The target, an antibiotic biosynthesis monooxygenase from Microbulbifer: MVHLFLRGNVKDFNAWYKVFTEFMPKLKQMGATTTSVYREINNHRDVTVIHEFASKEDAIKYVNNPEVQEVRNQAGVLAPPQVWYTEIQ

The starting design, a 93-residue helical minibinder: SAKAFGKTFARLLNAMRWSLASNKQYVKASGNKKISSVHKQMKKQYKKIEKIFKKFAKSGGKGSKKLQKQLKKEMKKLFKLLDKLIKAIANDD

Modelled complex:
């Protein structure tokens, strides 16, 4: 089990969140079993998302999926997000 | 049409550029020579495609049938390298 951490800056949180929630069914189809969304208390454009995947390979496929990258651009993500592949201890 | 091809191809090329950038942190942290080698090959292939795409754009789509075929062929190679990168990272333990 892998927890994928993604952190990036968005143009507008509400606009990003709308596109993100519309994409949620496809995200689940790609293997994301849980999803948590956070934003920095003092900067709502600084967003962190945590996804749970069954494997590192599924998480890597999601990160590198061209449709997902296009959705990030559509949603107003300003640059490629920072990515961590983590595991619970 | 050449215009429609160009627009779709530009979006795909940008997605691959973002993929290269999104893997950079893992590649550096892993210290794995196979992973870094594949990532470097992807970067080279991306730059090759970018050069061909600039020629396509400059031609205004004239004689573009050969360039479109070449661009599709080279993009398939880039996707194969991406698959190789994904598998190499997945097996990195």
């Amino acid at each position: 089990m892998v927890h994928l951490f993604l952190r990036g800056n968005v143009k507008d949180f509400n606009a990003w969140y709308k596109v993100f929630t519309e994409f949620m069914p496809k995200l689940k189809q790609m293997g994301a079993t849980t999803t948590s969304v956070y934003r920095e208390i003092n900067n709502h454009r600084d967003v962190t998302v945590i996804h749970e995947f069954a494997s590192k390979e599924d998480a890597i496929k999601y990160v590198n999926n061209p449709e997902v990258q296009e959705v990030r651009n559509q949603a107003g993500v300003l640059a490629p997000p920072q990515v961590w592949y983590t595991e619970i201890q | 049409s050449a215009k429609a091809f160009g627009k779709t191809f530009a979006r795909l090329l940008n997605a691959m550029r973002w993929s290269l950038a999104s893997n950079k942190q893992y590649v550096k942290a892993s210290g794995n020579k196979k992973i870094s080698s594949v990532h470097k090959q992807m970067k080279k292939q991306y730059k090759k495609i970018e050069k061909i795409f600039k020629k396509f754009a400059k031609s205004g789509g004239k004689g573009s049938k050969k360039l479109q075929k070449q661009l599709k062929k080279e993009m398939k190679k880039l996707f194969k390298l991406l698959d190789k990168l994904i598998k190499a990272i997945a097996n990195d333990d």

The site runs along a helical stretch of the target from Lys56 to Asn73, through a loop from Val77 to Pro81, and onto a strand bearing Val83, Trp84 and Tyr85. The binder's first helix lays Trp18 against the loop and reaches the strand with Gln25 and Tyr26. Its third helix rests on target Ile60 and its neighbors, and both helices meet target Asn64 and Pro66.

All structures and binding effects here come from computation, not from experiment. Each candidate adds mutations to the parent, meaning the best design so far.

The calculation favors the first candidate, p.Arg11Ala/p.Asn23Asp/p.Ile89Met, which becomes the parent. In the binder's first helix, Ala11 gives up arginine's salt bridge to target Glu70, while Asp23 keeps the hydrogen bond to target Asn64. In the third helix, Met89 does what isoleucine did, resting against target Ile60 and hydrogen-bonding through its backbone to target Lys56. These contacts do not explain the gain.

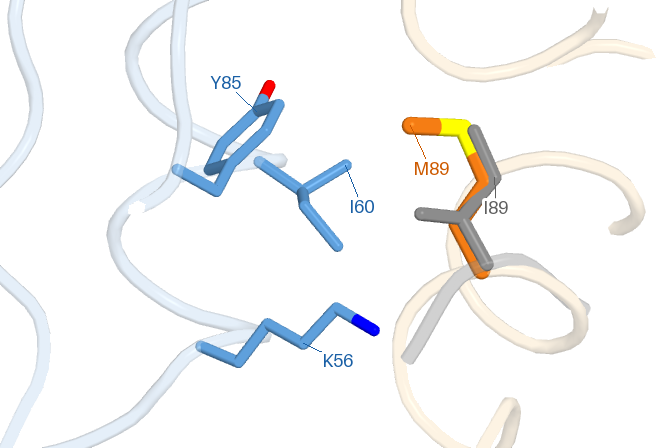
The p.Ile89Met mutation, with the old side chain in gray, the new one in orange, and target Lys56, Ile60 and Tyr85 in blue. Throughout, dashed lines are the polar contacts of just the one model drawn; the description keeps to bonds found in a majority of the models.

The pair p.Ala15Tyr/p.Ala90Asn is strongly disfavored. In the parent, binder Ala15 fits against target Pro66 and Gln69, and binder Ala90 against target Glu57. The candidate cannot be placed reliably on the target. A tyrosine ring may be too much for a space that holds a methyl group, although Asn90 could share the blame.

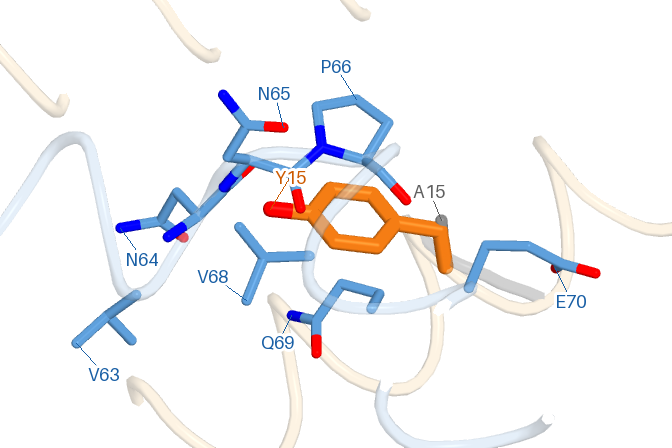
The p.Ala15Tyr mutation, overlaid on the parent's pose near target Asn64, Pro66, Gln69 and Glu70.

With p.Asp23Ser/p.Gln25Arg, the design is disfavored and the parent stays. Binder Ser23 loses aspartate's hydrogen bond to target Asn64, plausibly because it is too short. Binder Arg25 keeps glutamine's bond to the backbone of target Val83 and also lies against Trp84, while binder Met89 picks up target Tyr85. The extra packing apparently fails to repay the lost bond.

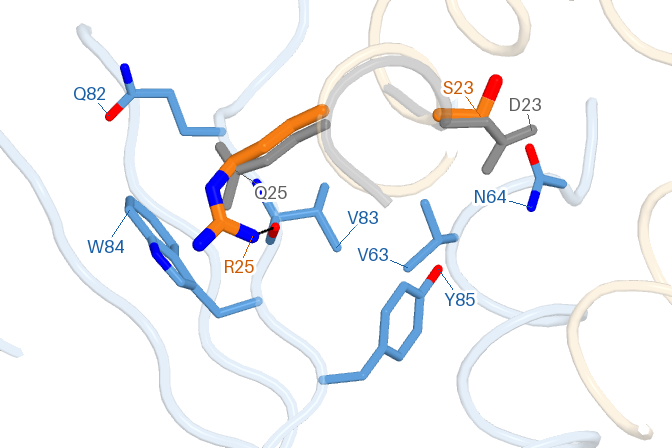
Mutations p.Gln25Arg and p.Asp23Ser beside target Asn64, Val83, Trp84 and Tyr85.

Next comes p.Ser22Trp/p.Ala90His, which the calculation disfavors by a wide margin. Binder Ser22 only grazes a recess lined by target Val63, Gln69, Pro80, Pro81 and Val83, and binder Ala90 sits against target Glu57. With both enlarged, no trustworthy pose emerges. Tryptophan may overfill the recess, but its effect cannot be separated from histidine's.

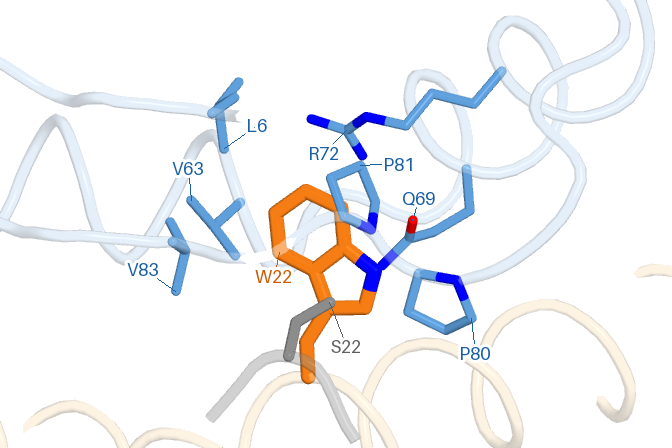
The p.Ser22Trp mutation among target Val63, Gln69, Arg72, Pro80, Pro81 and Val83.

Restoring two starting residues with p.Asp23Asn/p.Met89Ile is heavily disfavored. Binder Asn23 still bonds to target Asn64, and binder Ile89 still meets target Lys56 and Ile60. The losses appear elsewhere: binder Trp18 stops packing against target Arg72, and binder Tyr26 against target Lys56. Since this candidate is the starting design plus Ala11, the earlier gain appears to depend on Asp23, Met89 or both, perhaps through how they seat the helices.

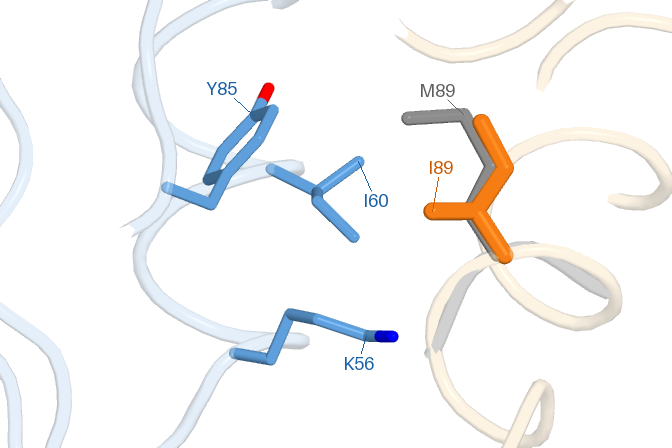
The p.Met89Ile mutation with target Lys56, Ile60 and Tyr85.

The candidate p.Ser19Val/p.Gln25Arg is favored, and both mutations carry forward. Binder Val19 trades serine's hydrogen bonds to target Asn64 and Gln69 for packing against the same residues. Binder Arg25 leans on target Trp84, this time without the bond to Val83. Elsewhere, binder Met16 gains target Pro66, binder Ile86 gains target Asn64, and binder Ser22 now hydrogen-bonds to target Gln69, which binder Ala15 no longer packs against. Polar residues also offer surface to pack on, and valine may cover this patch better than serine does.

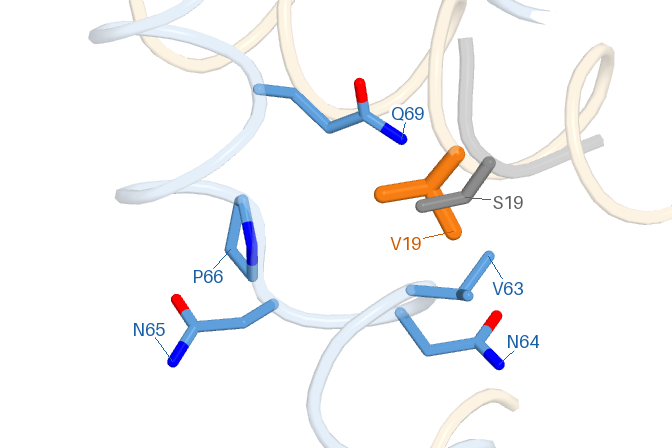
The p.Ser19Val mutation facing target Val63, Asn64, Asn65, Pro66 and Gln69.

For p.Ala11Arg/p.Phe79Tyr, the calculation has no real preference, so the parent is kept. Binder Arg11 makes fuller contact with target Glu70 than alanine does, though the original salt bridge does not return. On the binder's third helix, Tyr79 covers target Pro66 as phenylalanine did. Neither the charge nor the added hydroxyl seems to matter much.

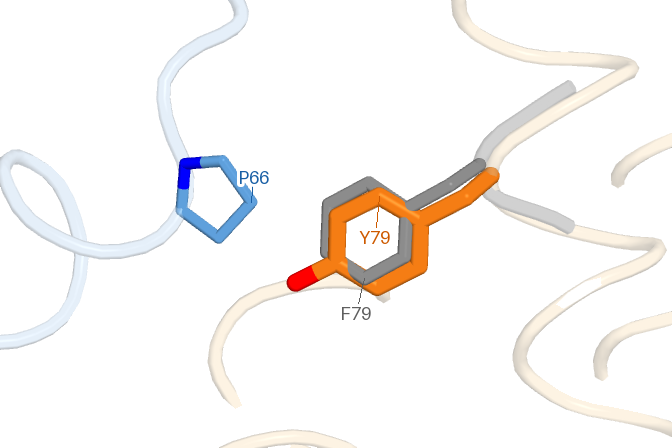
The p.Phe79Tyr mutation next to target Pro66.

Changing the third helix by p.Ile86Phe/p.Met89Leu is sharply disfavored. The parent's Ile86 lies against target Ile60 and Asn64, and its Met89 spans target Ile60 and Tyr85. The candidate has no dependable placement. Both replacements are still hydrophobic, so shape is the likelier problem: phenylalanine is bulkier than isoleucine, and branched leucine lacks methionine's flexible reach.

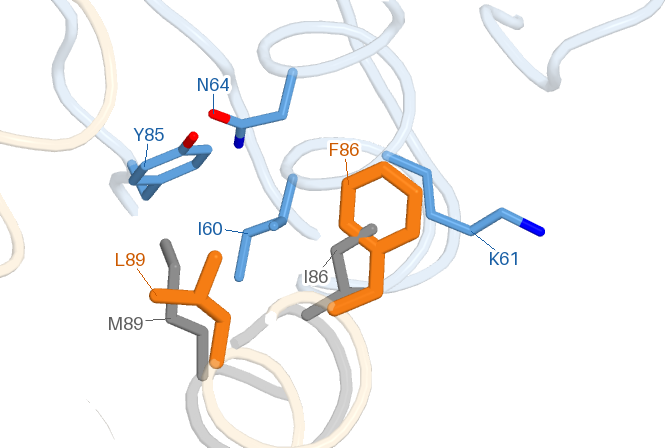
Mutations p.Met89Leu and p.Ile86Phe with target Ile60, Lys61, Asn64 and Tyr85.

The combination p.Leu12Ile/p.Phe79Trp comes out about level with the parent and is not adopted. Binder Ile12 loses leucine's steady contact with target Pro66, but binder Trp79 stays on that proline and binder Leu82 joins it. Proline rings pack well against aromatic faces, which may be why phenylalanine, tyrosine and tryptophan all serve at position 79.

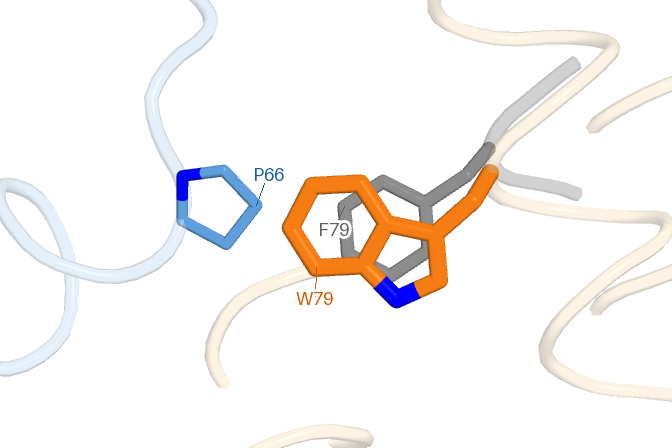
The p.Phe79Trp mutation next to target Pro66.

The calculation favors p.Ala15Gly/p.Leu82Asn, making it the new parent. Where binder Leu82 simply rested on target Asn64, Asn82 hydrogen-bonds to its side chain and backbone, a natural role for an amide that can both donate and accept. Binder Gly15 only brushes target Pro66 and Glu70, where alanine packed. Meanwhile binder Ala11 settles against Glu70, binder Asn14 hydrogen-bonds to it, and binder Trp18 exchanges target Leu78 for Pro81. Glycine usually costs helix stability, but here it may let the helix come closer. Either mutation could be behind the gain.

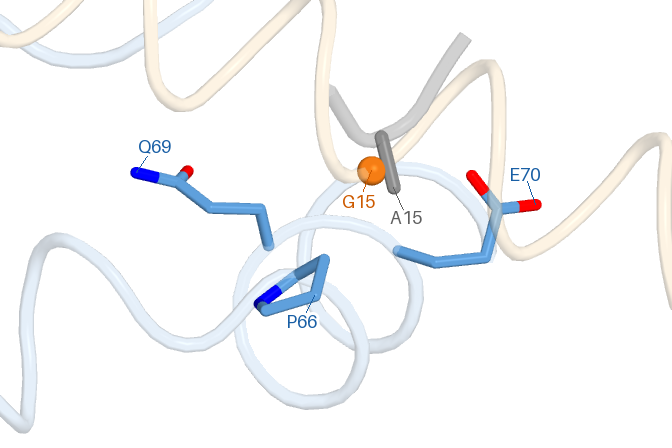
The p.Ala15Gly mutation opposite target Pro66, Gln69 and Glu70.

Introducing p.Val19Ser/p.Val38Ile leaves the design disfavored. Binder Ser19 stays against target Asn64 and adds a hydrogen bond to the backbone of Val63, but loses valine's contact with Pro66. Position 38, in the binder's second helix, makes no lasting target contact with either side chain. That suggests valine's packing at 19 is worth more than serine's bond, though Ile38 might affect the binder's own fold.

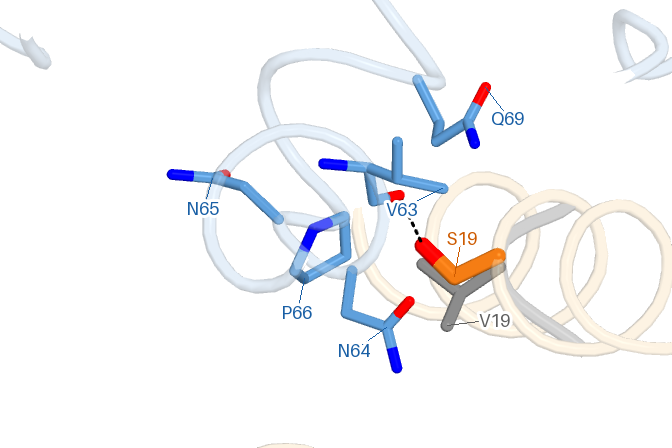
The p.Val19Ser mutation facing target Val63, Asn64, Asn65, Pro66 and Gln69.

The pair p.Ser22Thr/p.Asn82Ala is disfavored as well. The parent's Ser22 hydrogen-bonds to target Gln69 and the backbone of Pro81. Threonine keeps the bond to Gln69, drops the other and touches target Val83. Binder Ala82, lacking an amide, lets go of target Asn64. Lost hydrogen bonds at either position could account for the decline.

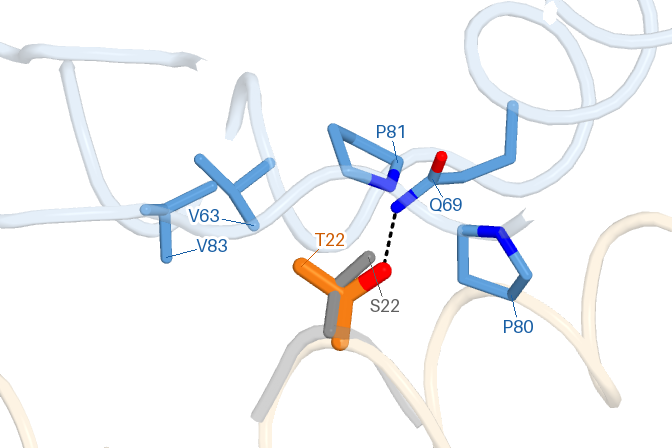
The p.Ser22Thr mutation among target Val63, Gln69, Pro80, Pro81 and Val83.

With p.Ser22Ile/p.Arg25Tyr, the calculation sees little difference, and the parent stands. Binder Ile22 replaces serine's hydrogen bonds with packing against target Val63, Gln69, Pro80, Pro81 and Val83. Binder Tyr25 loses arginine's contact with target Trp84, and binder Val19 slips off target Pro66. The recess apparently accepts a medium hydrophobic side chain, although a gain there could be masking a loss at 25.

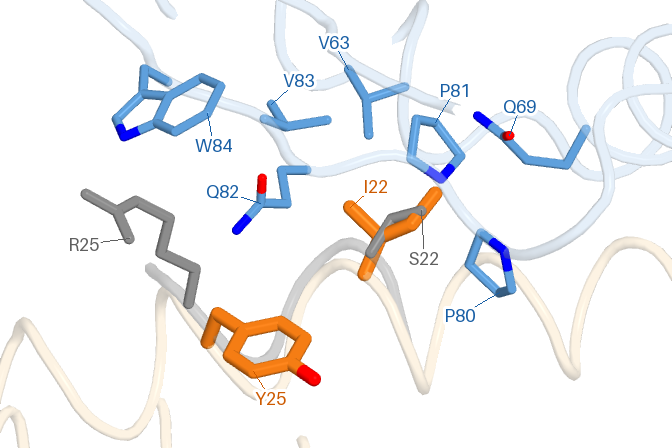
Mutations p.Ser22Ile and p.Arg25Tyr with target Val63, Gln69, Pro80, Pro81, Val83 and Trp84.

The triple mutation p.Trp18Tyr/p.Ser22Leu/p.Asn82Asp is strongly disfavored. The parent's Trp18 spreads across target Gln69, Arg72, Asn73, Val77, Ala79, Pro80 and Pro81, an area that tyrosine would struggle to cover. Binder Leu22 cannot make serine's side-chain bonds, and binder Asp82 loses the donor that asparagine offers target Asn64. The candidate's pose is too uncertain to tell these explanations apart.

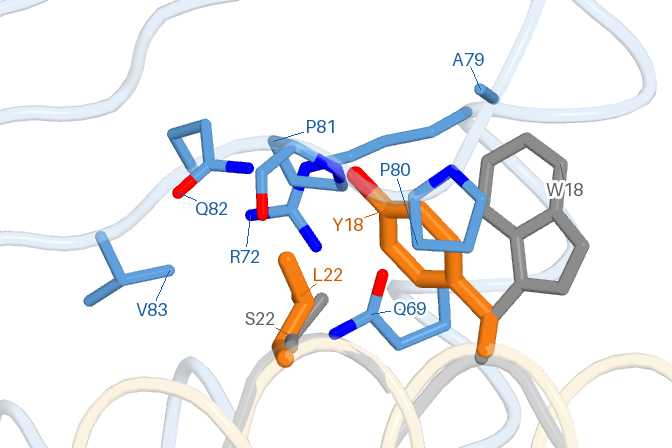
Mutations p.Trp18Tyr and p.Ser22Leu, overlaid on the parent's pose near target Gln69, Arg72, Pro80, Pro81 and Val83.

Near the binder's C-terminus, p.Met89Phe/p.Asp92Gln is disfavored by a large margin. In the parent, both positions hydrogen-bond through their backbones to target Lys56, and Met89 also lies against target Ile60 and Tyr85. Neither replacement holds a steady contact, and binder Tyr26 loses its packing on Lys56 too. Losing backbone bonds after side-chain changes suggests that the binder has shifted, perhaps because a rigid ring cannot follow methionine's path or because aspartate's charge helped near the lysine.

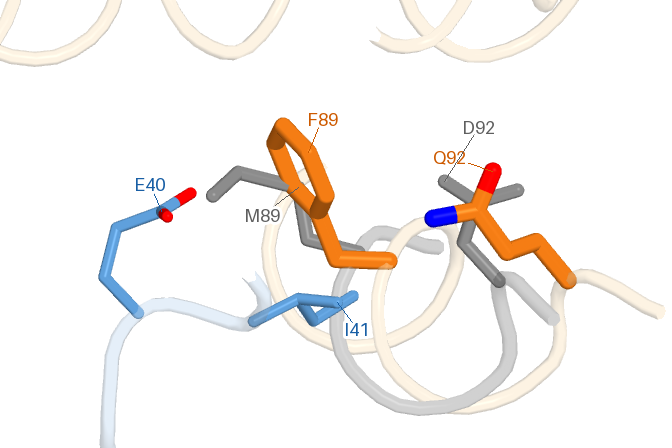
Mutations p.Met89Phe and p.Asp92Gln, with the parent overlaid on the candidate's pose and target Glu40 and Ile41 drawn.

The calculation heavily disfavors p.Gly15Tyr/p.Ile86Thr and finds no convincing pose for it. Binder Gly15 lies close over target Pro66, Gln69 and Glu70, while binder Ile86 packs against target Ile60, Lys61 and Asn64. Both candidates with Tyr15 fare badly, consistent with crowding, but each carries another mutation. Here threonine also removes hydrophobic surface at 86.

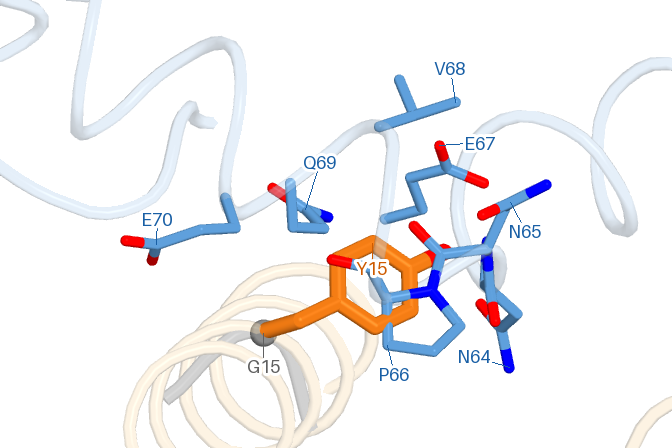
The p.Gly15Tyr mutation, overlaid on the parent's pose near target Asn64, Pro66, Gln69 and Glu70.

The best design overall carries p.Arg11Ala/p.Ala15Gly/p.Ser19Val/p.Asn23Asp/p.Gln25Arg/p.Leu82Asn/p.Ile89Met. The calculation strongly favors it over the starting design and predicts its interface with confidence.

Its sequence: SAKAFGKTFAALLNGMRWVLASDKRYVKASGNKKISSVHKQMKKQYKKIEKIFKKFAKSGGKGSKKLQKQLKKEMKKLFKLNDKLIKAMANDD

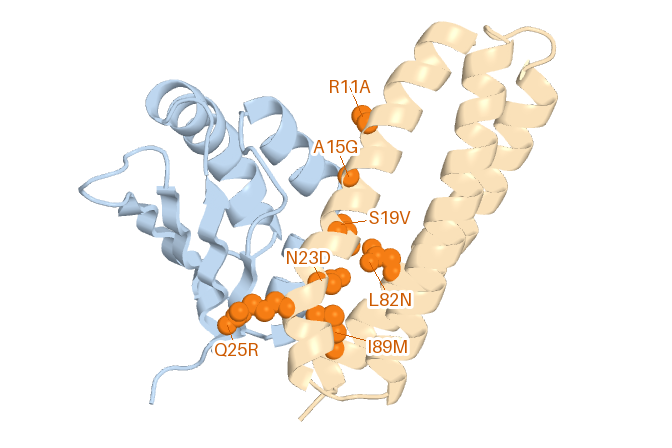
The whole final complex, with the target in pale blue, the binder in pale orange, and side chains that differ from the start as orange spheres.

The predictions favor a binder that surrounds target Asn64 with hydrogen-bond partners and covers the surface on either side with hydrophobic groups. Binder Asp23 and Asn82 supply the bonds, one from each contacting helix. Valine is preferred to serine at binder position 19, against target Asn64 and Pro66, and any of the three aromatic residues tried at 79 can cover that proline. Toward the target's loop and strand, the favored arrangement has the binder's broad Trp18, a hydrogen-bonding serine at 22 (isoleucine appears tolerated), and Arg25 lying on target Trp84. Around target Ile60, it has binder Ile86 and a flexible Met89, while binder Tyr26 and the backbone at 89 and 92 hold target Lys56.

Because mutations come in groups, the warnings about single positions are inferences. The predictions favor keeping binder positions 15 and 90 small, and avoiding tryptophan at 22, a smaller ring at 18, phenylalanine or threonine at 86, and branched or aromatic replacements for Met89. They also argue against removing the binder's polar partners for target Asn64, whereas a salt bridge from position 11 to target Glu70 appears dispensable.